Side-chain swaps in a minibinder against 6-carboxy-5,6,7,8-tetrahydropterin synthase

Target, from Alphaproteobacteria: MKKIISKNFYFEAAHKLESSVNEKNNNVHGHSYFVEIAILDLNSNIEKTGYILDFNLFNLEIKNIKNCLDHSYLNDITGLENPTLENIGVYIYKKLKERKLNVCRIVVKRKSCGESFYLEI

Starting binder, 84 residues: QGLPGFSEEEVDYLIKKYAKEFRKAIKDFFDDMREEYQADEIEDDDEFEKYDRAIEKDFAKFHKKLMKKLRKKDEAAGGGFPNN

Predicted complex (target, then binder):
Amino acid sequence: MKKIISKNFYFEAAHKLESSVNEKNNNVHGHSYFVEIAILDLNSNIEKTGYILDFNLFNLEIKNIKNCLDHSYLNDITGLENPTLENIGVYIYKKLKERKLNVCRIVVKRKSCGESFYLEI
Amino acid sequence: QGLPGFSEEEVDYLIKKYAKEFRKAIKDFFDDMREEYQADEIEDDDEFEKYDRAIEKDFAKFHKKLMKKLRKKDEAAGGGFPNN
């Protein structure tokens, strides 16, 4: 049985996507992004503490991620020079892994465009 | 489509040369949008989708005005993109 907690948040940011085919992109776009982060109980923490992760600590980690991304030009962020939905999702995953969180899912969406990226472990 | 009258190279040049002003203008735009729409209090998907559409539309207008402003500033300072 997998036991998971999750939180979601949104942030707003601007980006310029590189042309990946034959067309250069000279326009910066602004979006609001929806993010879901899910944490898996790998170490039987529920039995020891009653928590997979304290939601206050989870909120703090989310605040740190949001401070990196919110109201920014994503292309200026090291590791997000090409800020596709996929790369944003992987960036968030890597940041949380550096914090030793047992991340099992990242979801990133541009809801106005109906676009979603899912990373599942 | 994109930004009429600007090449990708000129946009990249202006963003890099005026990076501080560009980042502040972006931050101010989003601060204003979040306040106007009370975005921190959005709870349902339909309202969030409307907010994102408004950002997308208004940002396009803002970006055009910002690039024109930065081009004028660069020209007044003796810049000019044709060589770099």

The target site spans two strand segments, Tyr10 to Ala14 and His29 to Ser32, with loops carrying Lys16, Asn26, Val28, His71 and Tyr73, and helical residues including Asp76, Lys111 and Ser112. The binder meets it with an N-terminal loop and three helices. Nothing here was made or tested: all structures and binding effects are predictions. Each design is built from and compared with the parent, the best binder so far.

1. Problem: What follows from Ile15Trp in helix 1 and His63Met in helix 3? Solution: Predicted affinity is about unchanged. Trp15 rests on target Val28 and Tyr73, which isoleucine only grazed. Met63 stays against Val28 but loses histidine's hydrogen bond to that residue's backbone and its contact with target Asn27. Gains and losses may cancel, and the parent stays.

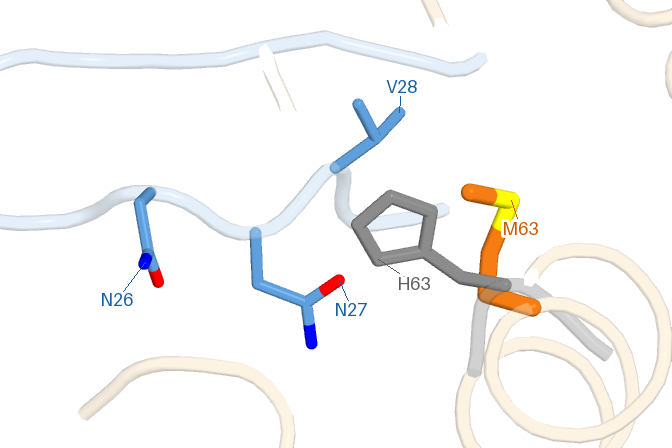
His63Met beside target Asn26, Asn27 and Val28, with the old side chain gray, the new one orange and target residues blue. Dashes in these pictures mark polar contacts in a single prediction; the text follows the consensus of the predictions, so the two can differ.

2. Problem: How does a design with Phe6His, Asp40Trp and Phe59Gln fare? Solution: It comes out behind in the prediction. His6 loses a backbone hydrogen bond to target Asn26, while loop position 40 has no lasting contact either way. Gln59, in helix 3, bonds to the backbone of target Gly30 but no longer reaches target Ala14. A polar amide may cover this patch less well than a ring, though the swaps are not separated.

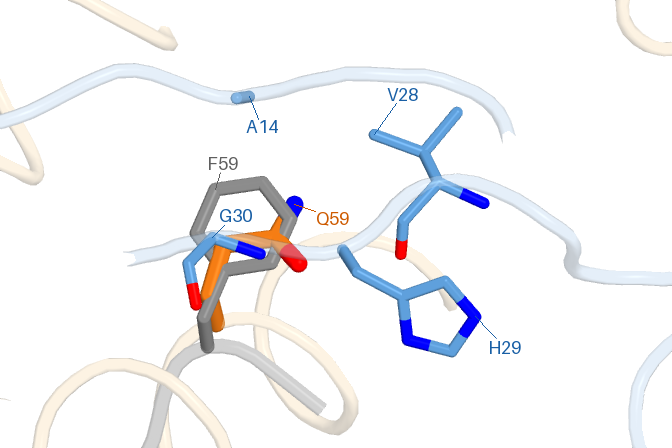
Phe59Gln with target Ala14, Val28, His29 and Gly30.

3. Problem: What do Ile15Phe, Phe22Met and Lys27Leu do together? Solution: They are predicted to weaken binding. Phe15 gains contact with target Val28 and Tyr73, but Met22, in helix 2, keeps only Tyr73 of that pair. Leu27 settles against target His71, while binder Arg34 loses its hold there. The added nonpolar contacts apparently fail to repay those displaced.

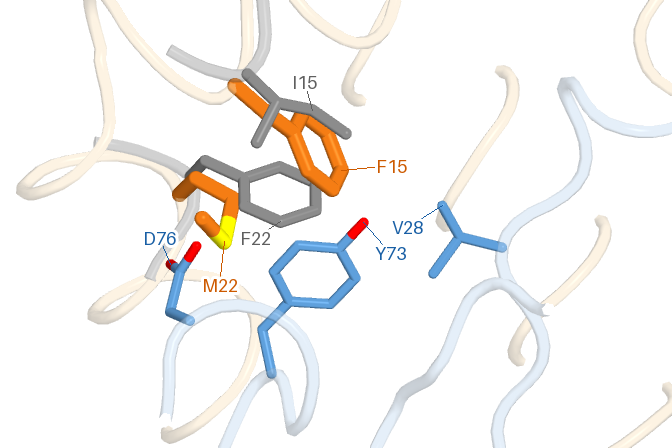
Phe22Met and Ile15Phe with target Val28, Tyr73 and Asp76.

4. Problem: What is the effect of Phe30His and Asp31Phe in helix 2, with Tyr51Asn in helix 3? Solution: Predicted affinity is far lower. His30 touches the same target residues as phenylalanine: Glu12, Ala13, Ala14 and His71. Phe31 cannot make aspartate's hydrogen bond to His71, and the short Asn51 leaves Glu12. These losses may contribute, as may placing a polar ring against two alanines.

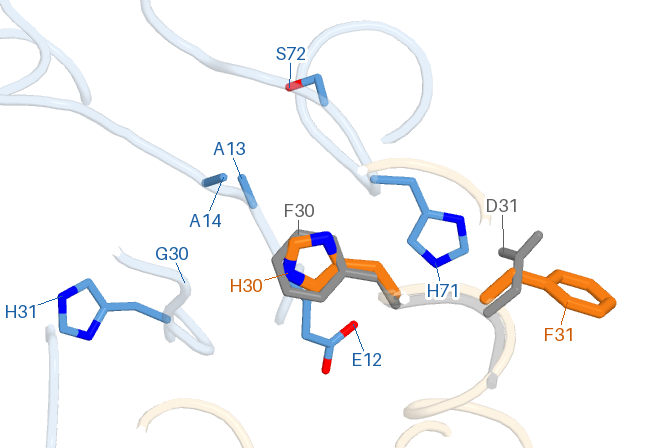
Phe30His and Asp31Phe with target Glu12, Ala13, Ala14 and His71.

5. Problem: How do Phe30Asp, Glu41Ile and Ile55Met compare with the parent? Solution: They are expected to hurt greatly. Asp30 hydrogen-bonds to target His71, but abandons target Ala13 and Ala14 and puts a negative charge beside target Glu12. Met55, in helix 3, loses target Gly30, and loop position 41 stays off the interface. Uncovering the alanines is a plausible cost.

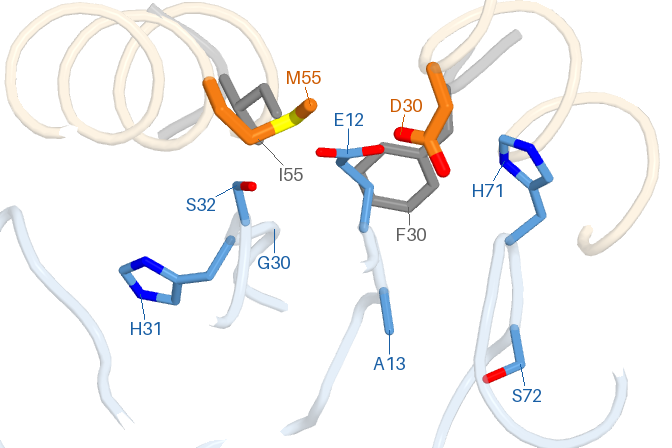
Phe30Asp and Ile55Met with target Glu12, Ala13, Gly30, His31 and His71.

6. Problem: What about Leu3Val, Asp45Ala and Ile55Thr? Solution: The design is expected to reduce affinity. Val3 loses a backbone hydrogen bond to target Asn26, and Ala45 cannot keep the salt bridge to target Lys111. The smaller, more polar Thr55 gives up isoleucine's packing on target Glu12, Gly30 and His31. Every swap removes something, so the cost cannot be assigned to one.

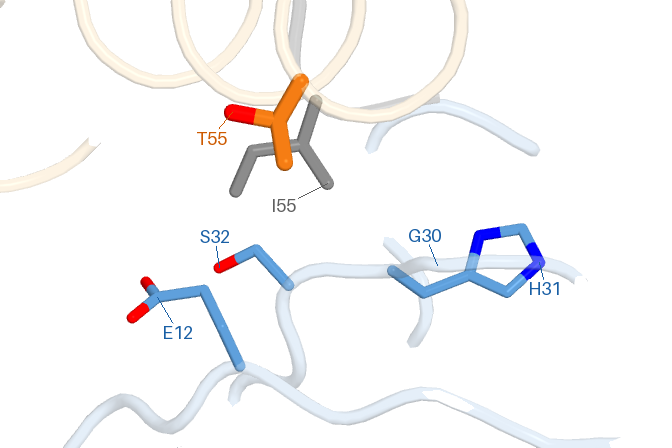
Ile55Thr with target Glu12, Gly30, His31 and Ser32.

7. Problem: Where do Glu8Arg, Asp45Ser and Asp52Glu leave the binder? Solution: Far behind in the prediction, with no reliable placement on the target. In the parent, Glu8 and Asp45 pair with target Lys16 and Lys111, and Asp52 hydrogen-bonds to target Ser32 and Ser112. Reversing one charge, removing another and lengthening Asp52 could each disturb this, but the new contacts are unknown.

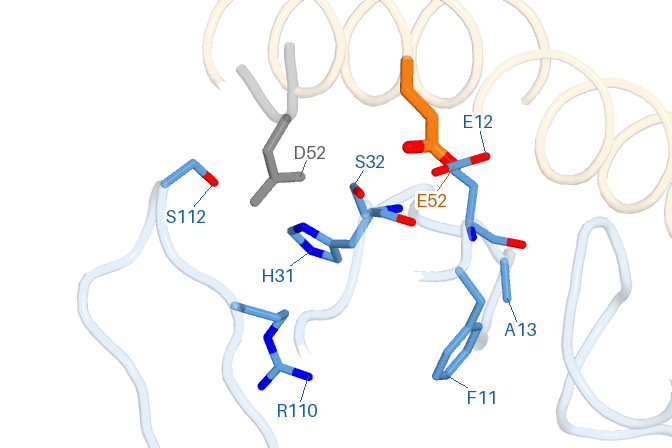
Asp52Glu, laid onto the parent's pose, with target His31, Ser32 and Ser112.

8. Problem: What does Phe30Asn do alone? Solution: Predicted affinity falls sharply. Asn30 keeps target Glu12 and His71, even adding a hydrogen bond to the histidine, but loses target Ala13 and Ala14. Asparagine is neutral, so charge repulsion is not needed for a large loss here. The likely explanation is that this spot needs a broad nonpolar face.

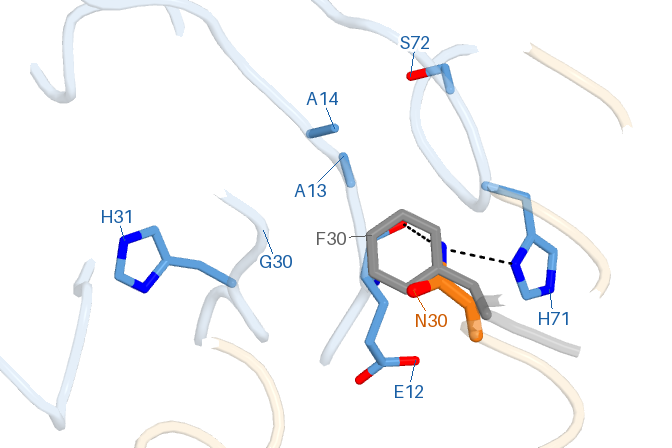
Phe30Asn with target Glu12, Ala13, Ala14 and His71.

9. Problem: What results from the loop swaps Ser7Thr and Glu41Asp, with Asp45Ser in helix 3? Solution: Binding is predicted to weaken greatly, and the binder's position becomes uncertain. Of the three original residues, only Asp45 has a firm partner, target Lys111. Yet the Ala45 design lost that bridge and still docked, so the contacts do not explain so large a drop.

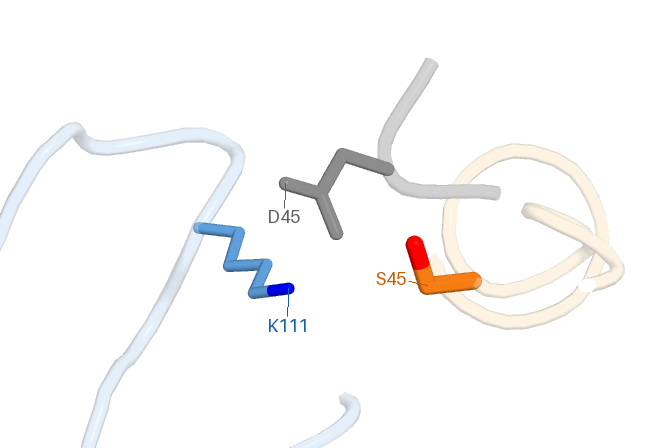
Asp45Ser, laid onto the parent's pose, with target Lys111.

10. Problem: How do Glu8Asp and Glu9Trp, both in helix 1, affect binding? Solution: The prediction hardly moves, and the parent is kept. The shorter Asp8 still touches target Asn26 but loses the salt bridge to target Lys16. Position 9 makes no steady contact before or after. The bridge seems dispensable, perhaps because binder Asp12 also pairs with Lys16.

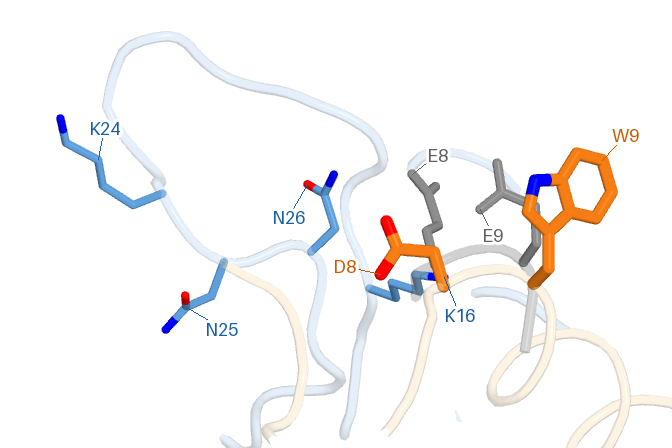
Glu8Asp and Glu9Trp with target Lys16, Lys24, Asn25 and Asn26.

11. Problem: What happens with Ser7Val and Asp45Glu? Solution: Predicted affinity is much lower, and no trustworthy binding arrangement emerges. The parent's Ser7 only brushes target Asn26, and glutamate keeps the charge that Asp45 offers target Lys111, so contacts explain little. Serine and aspartate often stabilize the start of a helix, a role these swaps might disrupt.

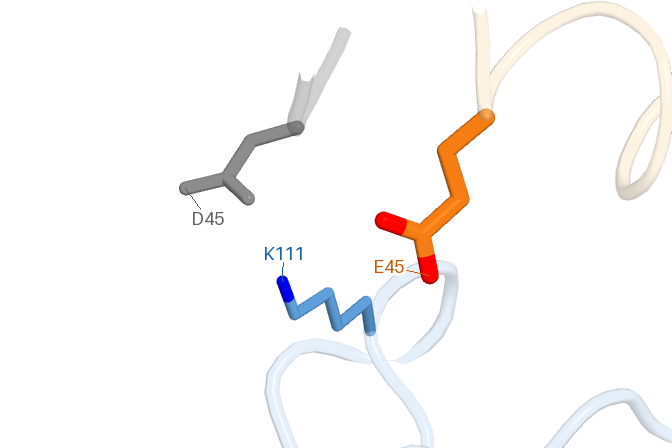
Asp45Glu, laid onto the parent's pose, with target Lys111.

12. Problem: What is the effect of Phe48His alone, in helix 3? Solution: It is predicted to strengthen binding. His48 keeps phenylalanine's packing on target Tyr10 and Ser32, reaches target Phe34 and adds a hydrogen bond to Ser32. Nearby, binder Asp52 gains a bond to target His31. A side chain with polar groups seems to suit this hydroxyl-bearing surface. This design becomes the parent.

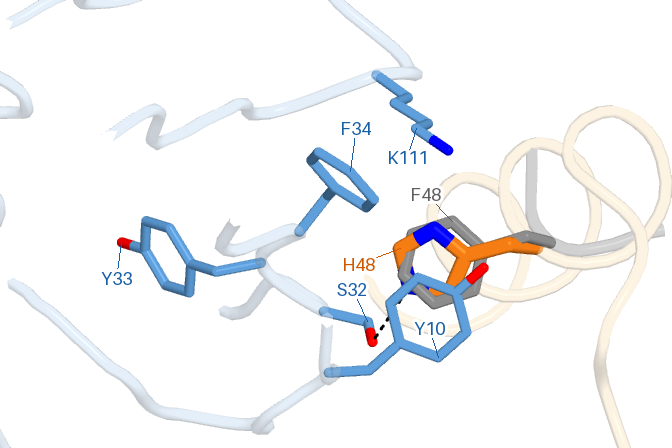
Phe48His with target Tyr10, Ser32 and Phe34.

13. Problem: How do Phe22Tyr, Tyr51Glu and Arg53Tyr fare? Solution: Together they are expected to hurt. Tyr22 keeps target Tyr73 but loses target Val28, as Met22 did. Glu51 replaces packing on target Glu12 and Ser32 with a negative charge near Glu12, which is probably repulsive. Tyr53 adds a hydrogen bond to the backbone of target Ser112, apparently too little to compensate.

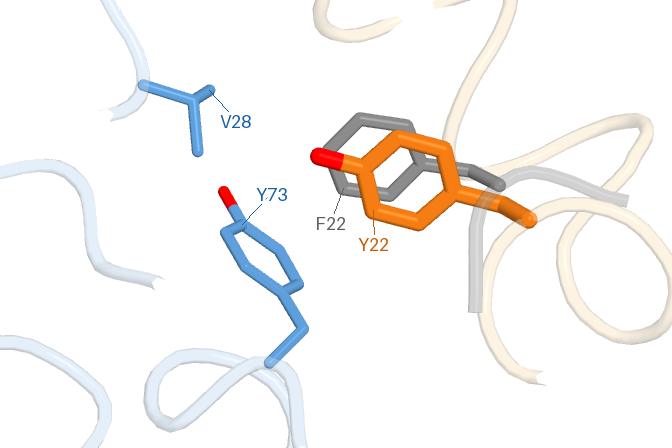
Phe22Tyr with target Val28 and Tyr73.

14. Problem: What follows from Glu56Tyr and His63Tyr in helix 3? Solution: The pair comes out ahead in the prediction. Tyr56 gives up a hydrogen bond to target Ser112 but lies across target His29 as well as His31. In this parent His63 touches only target Val28, whereas Tyr63 also meets Asn27 and bonds to the backbone of Asn26. The larger rings may help by covering more surface, and both pass to the new parent.

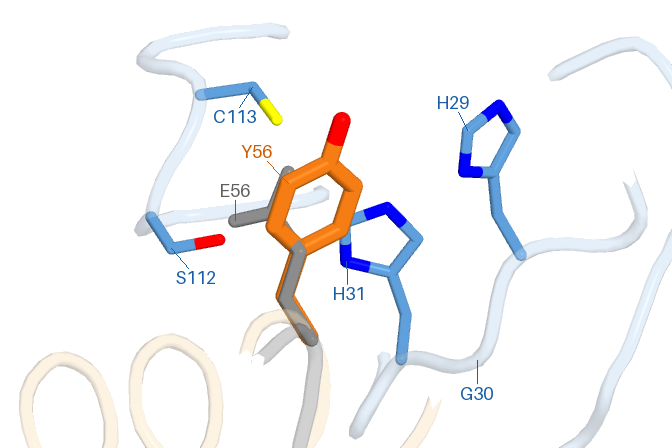
Glu56Tyr with target His29, His31 and Ser112.

15. Problem: What do Arg23Tyr, Tyr56His and Tyr63Asn do? Solution: Predicted affinity stays roughly level, so the parent stands. Tyr23, in helix 2, trades a salt bridge to target Asp76 for a hydrogen bond, and leans on target Tyr73. His56 retains only target His31, and Asn63 only target Val28. Gains along helix 2 may offset those losses, or the two tyrosines may be replaceable.

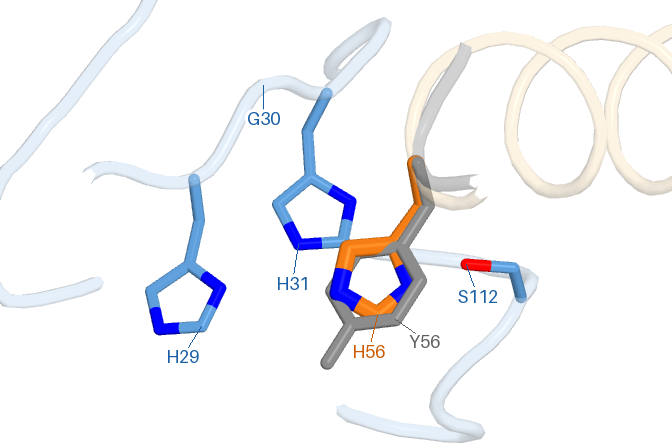
Tyr56His with target His29, His31 and Ser112.

16. Problem: How does the binder respond to Gly2Asn, His48Arg and Tyr56Glu? Solution: These swaps are expected to enhance affinity. Asn2 rests on target Asn26, and binder Gln1 gains a backbone hydrogen bond to target Asn27. The restored Glu56 bonds to target His31 and Ser112. Arg48 keeps only target Tyr10, and the bridge from binder Asp45 to target Lys111 disappears. The new polar contacts may outweigh these losses, though no swap is isolated. All three enter the parent.

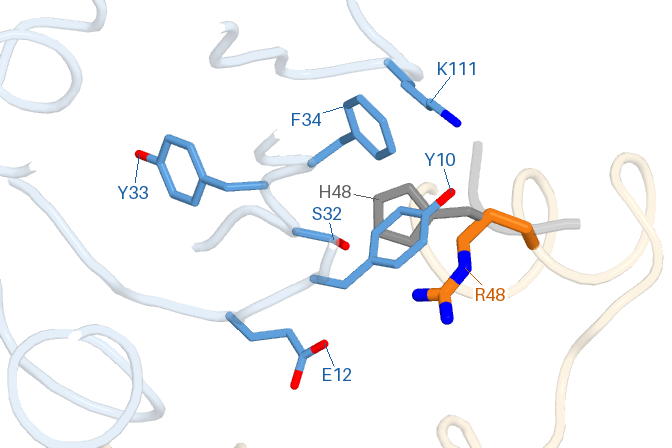
His48Arg with target Tyr10, Ser32, Phe34 and Lys111.

17. Problem: What comes of Phe22Val, Phe30Ser and Glu56Val? Solution: The design falls far behind in the prediction and cannot be placed with confidence. It removes the rings that cover target Val28, Tyr73, Ala13 and Ala14, along with the group that bonds to target His31 and Ser112. Given the Phe30Asn result, Ser30 is a likely contributor.

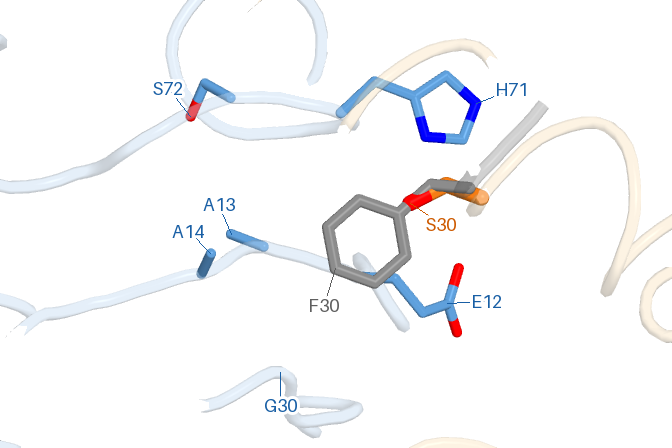
Phe30Ser with target Glu12, Ala13, Ala14 and His71.

18. Problem: What does Glu8Tyr do alone? Solution: It is expected to make little difference, and the parent remains. Tyr8 lies along target Lys24, Asn25 and Asn26, giving up glutamate's links to target Lys16 and Ser19. Binder Asp12 also loses its bridge to Lys16. Packing seems able to stand in for charge pairing here.

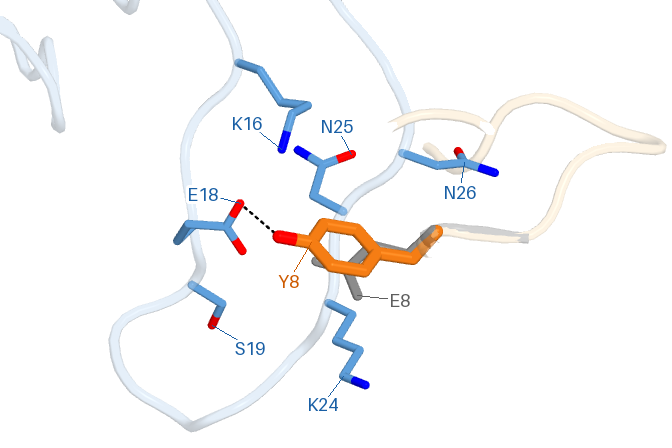
Glu8Tyr with target Lys16, Ser19, Lys24, Asn25 and Asn26.

The best binder is design 16, which comes out far ahead of the start in the prediction and has a confidently modelled interface. Its net swaps are Gly2Asn, Phe48Arg and His63Tyr.

Final binder: QNLPGFSEEEVDYLIKKYAKEFRKAIKDFFDDMREEYQADEIEDDDEREKYDRAIEKDFAKFYKKLMKKLRKKDEAAGGGFPNN

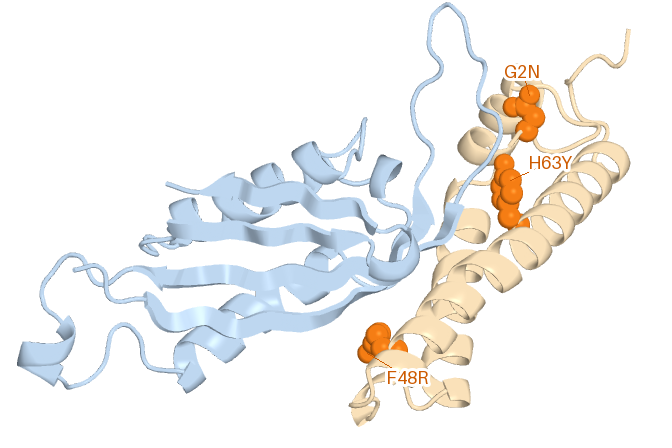
The final complex, with the target pale blue, the binder pale orange and side chains that differ from the start as orange spheres.

The predictions favor a nonpolar center, above all binder Phe30 over target Ala13 and Ala14. Every design with a polar residue there falls far behind. With less certainty, since they changed only alongside other swaps, they favor binder Phe22 against target Val28 and Tyr73, Ile55 against target Glu12 and His31, and Phe59 over target Ala14 and Val28 to Gly30.

Around that center, the predictions favor side chains with polar groups: histidine or arginine at binder position 48 beside target Tyr10, Asp52 at target Ser32, Glu56 at target His31 and Ser112, and Asn2 and Tyr63 along the target's Asn26 loop. Binder position 8 accepts aspartate or tyrosine. They argue against a negative charge facing target Glu12, and for leaving binder Ser7 and Asp45 alone, although why those two might matter remains uncertain.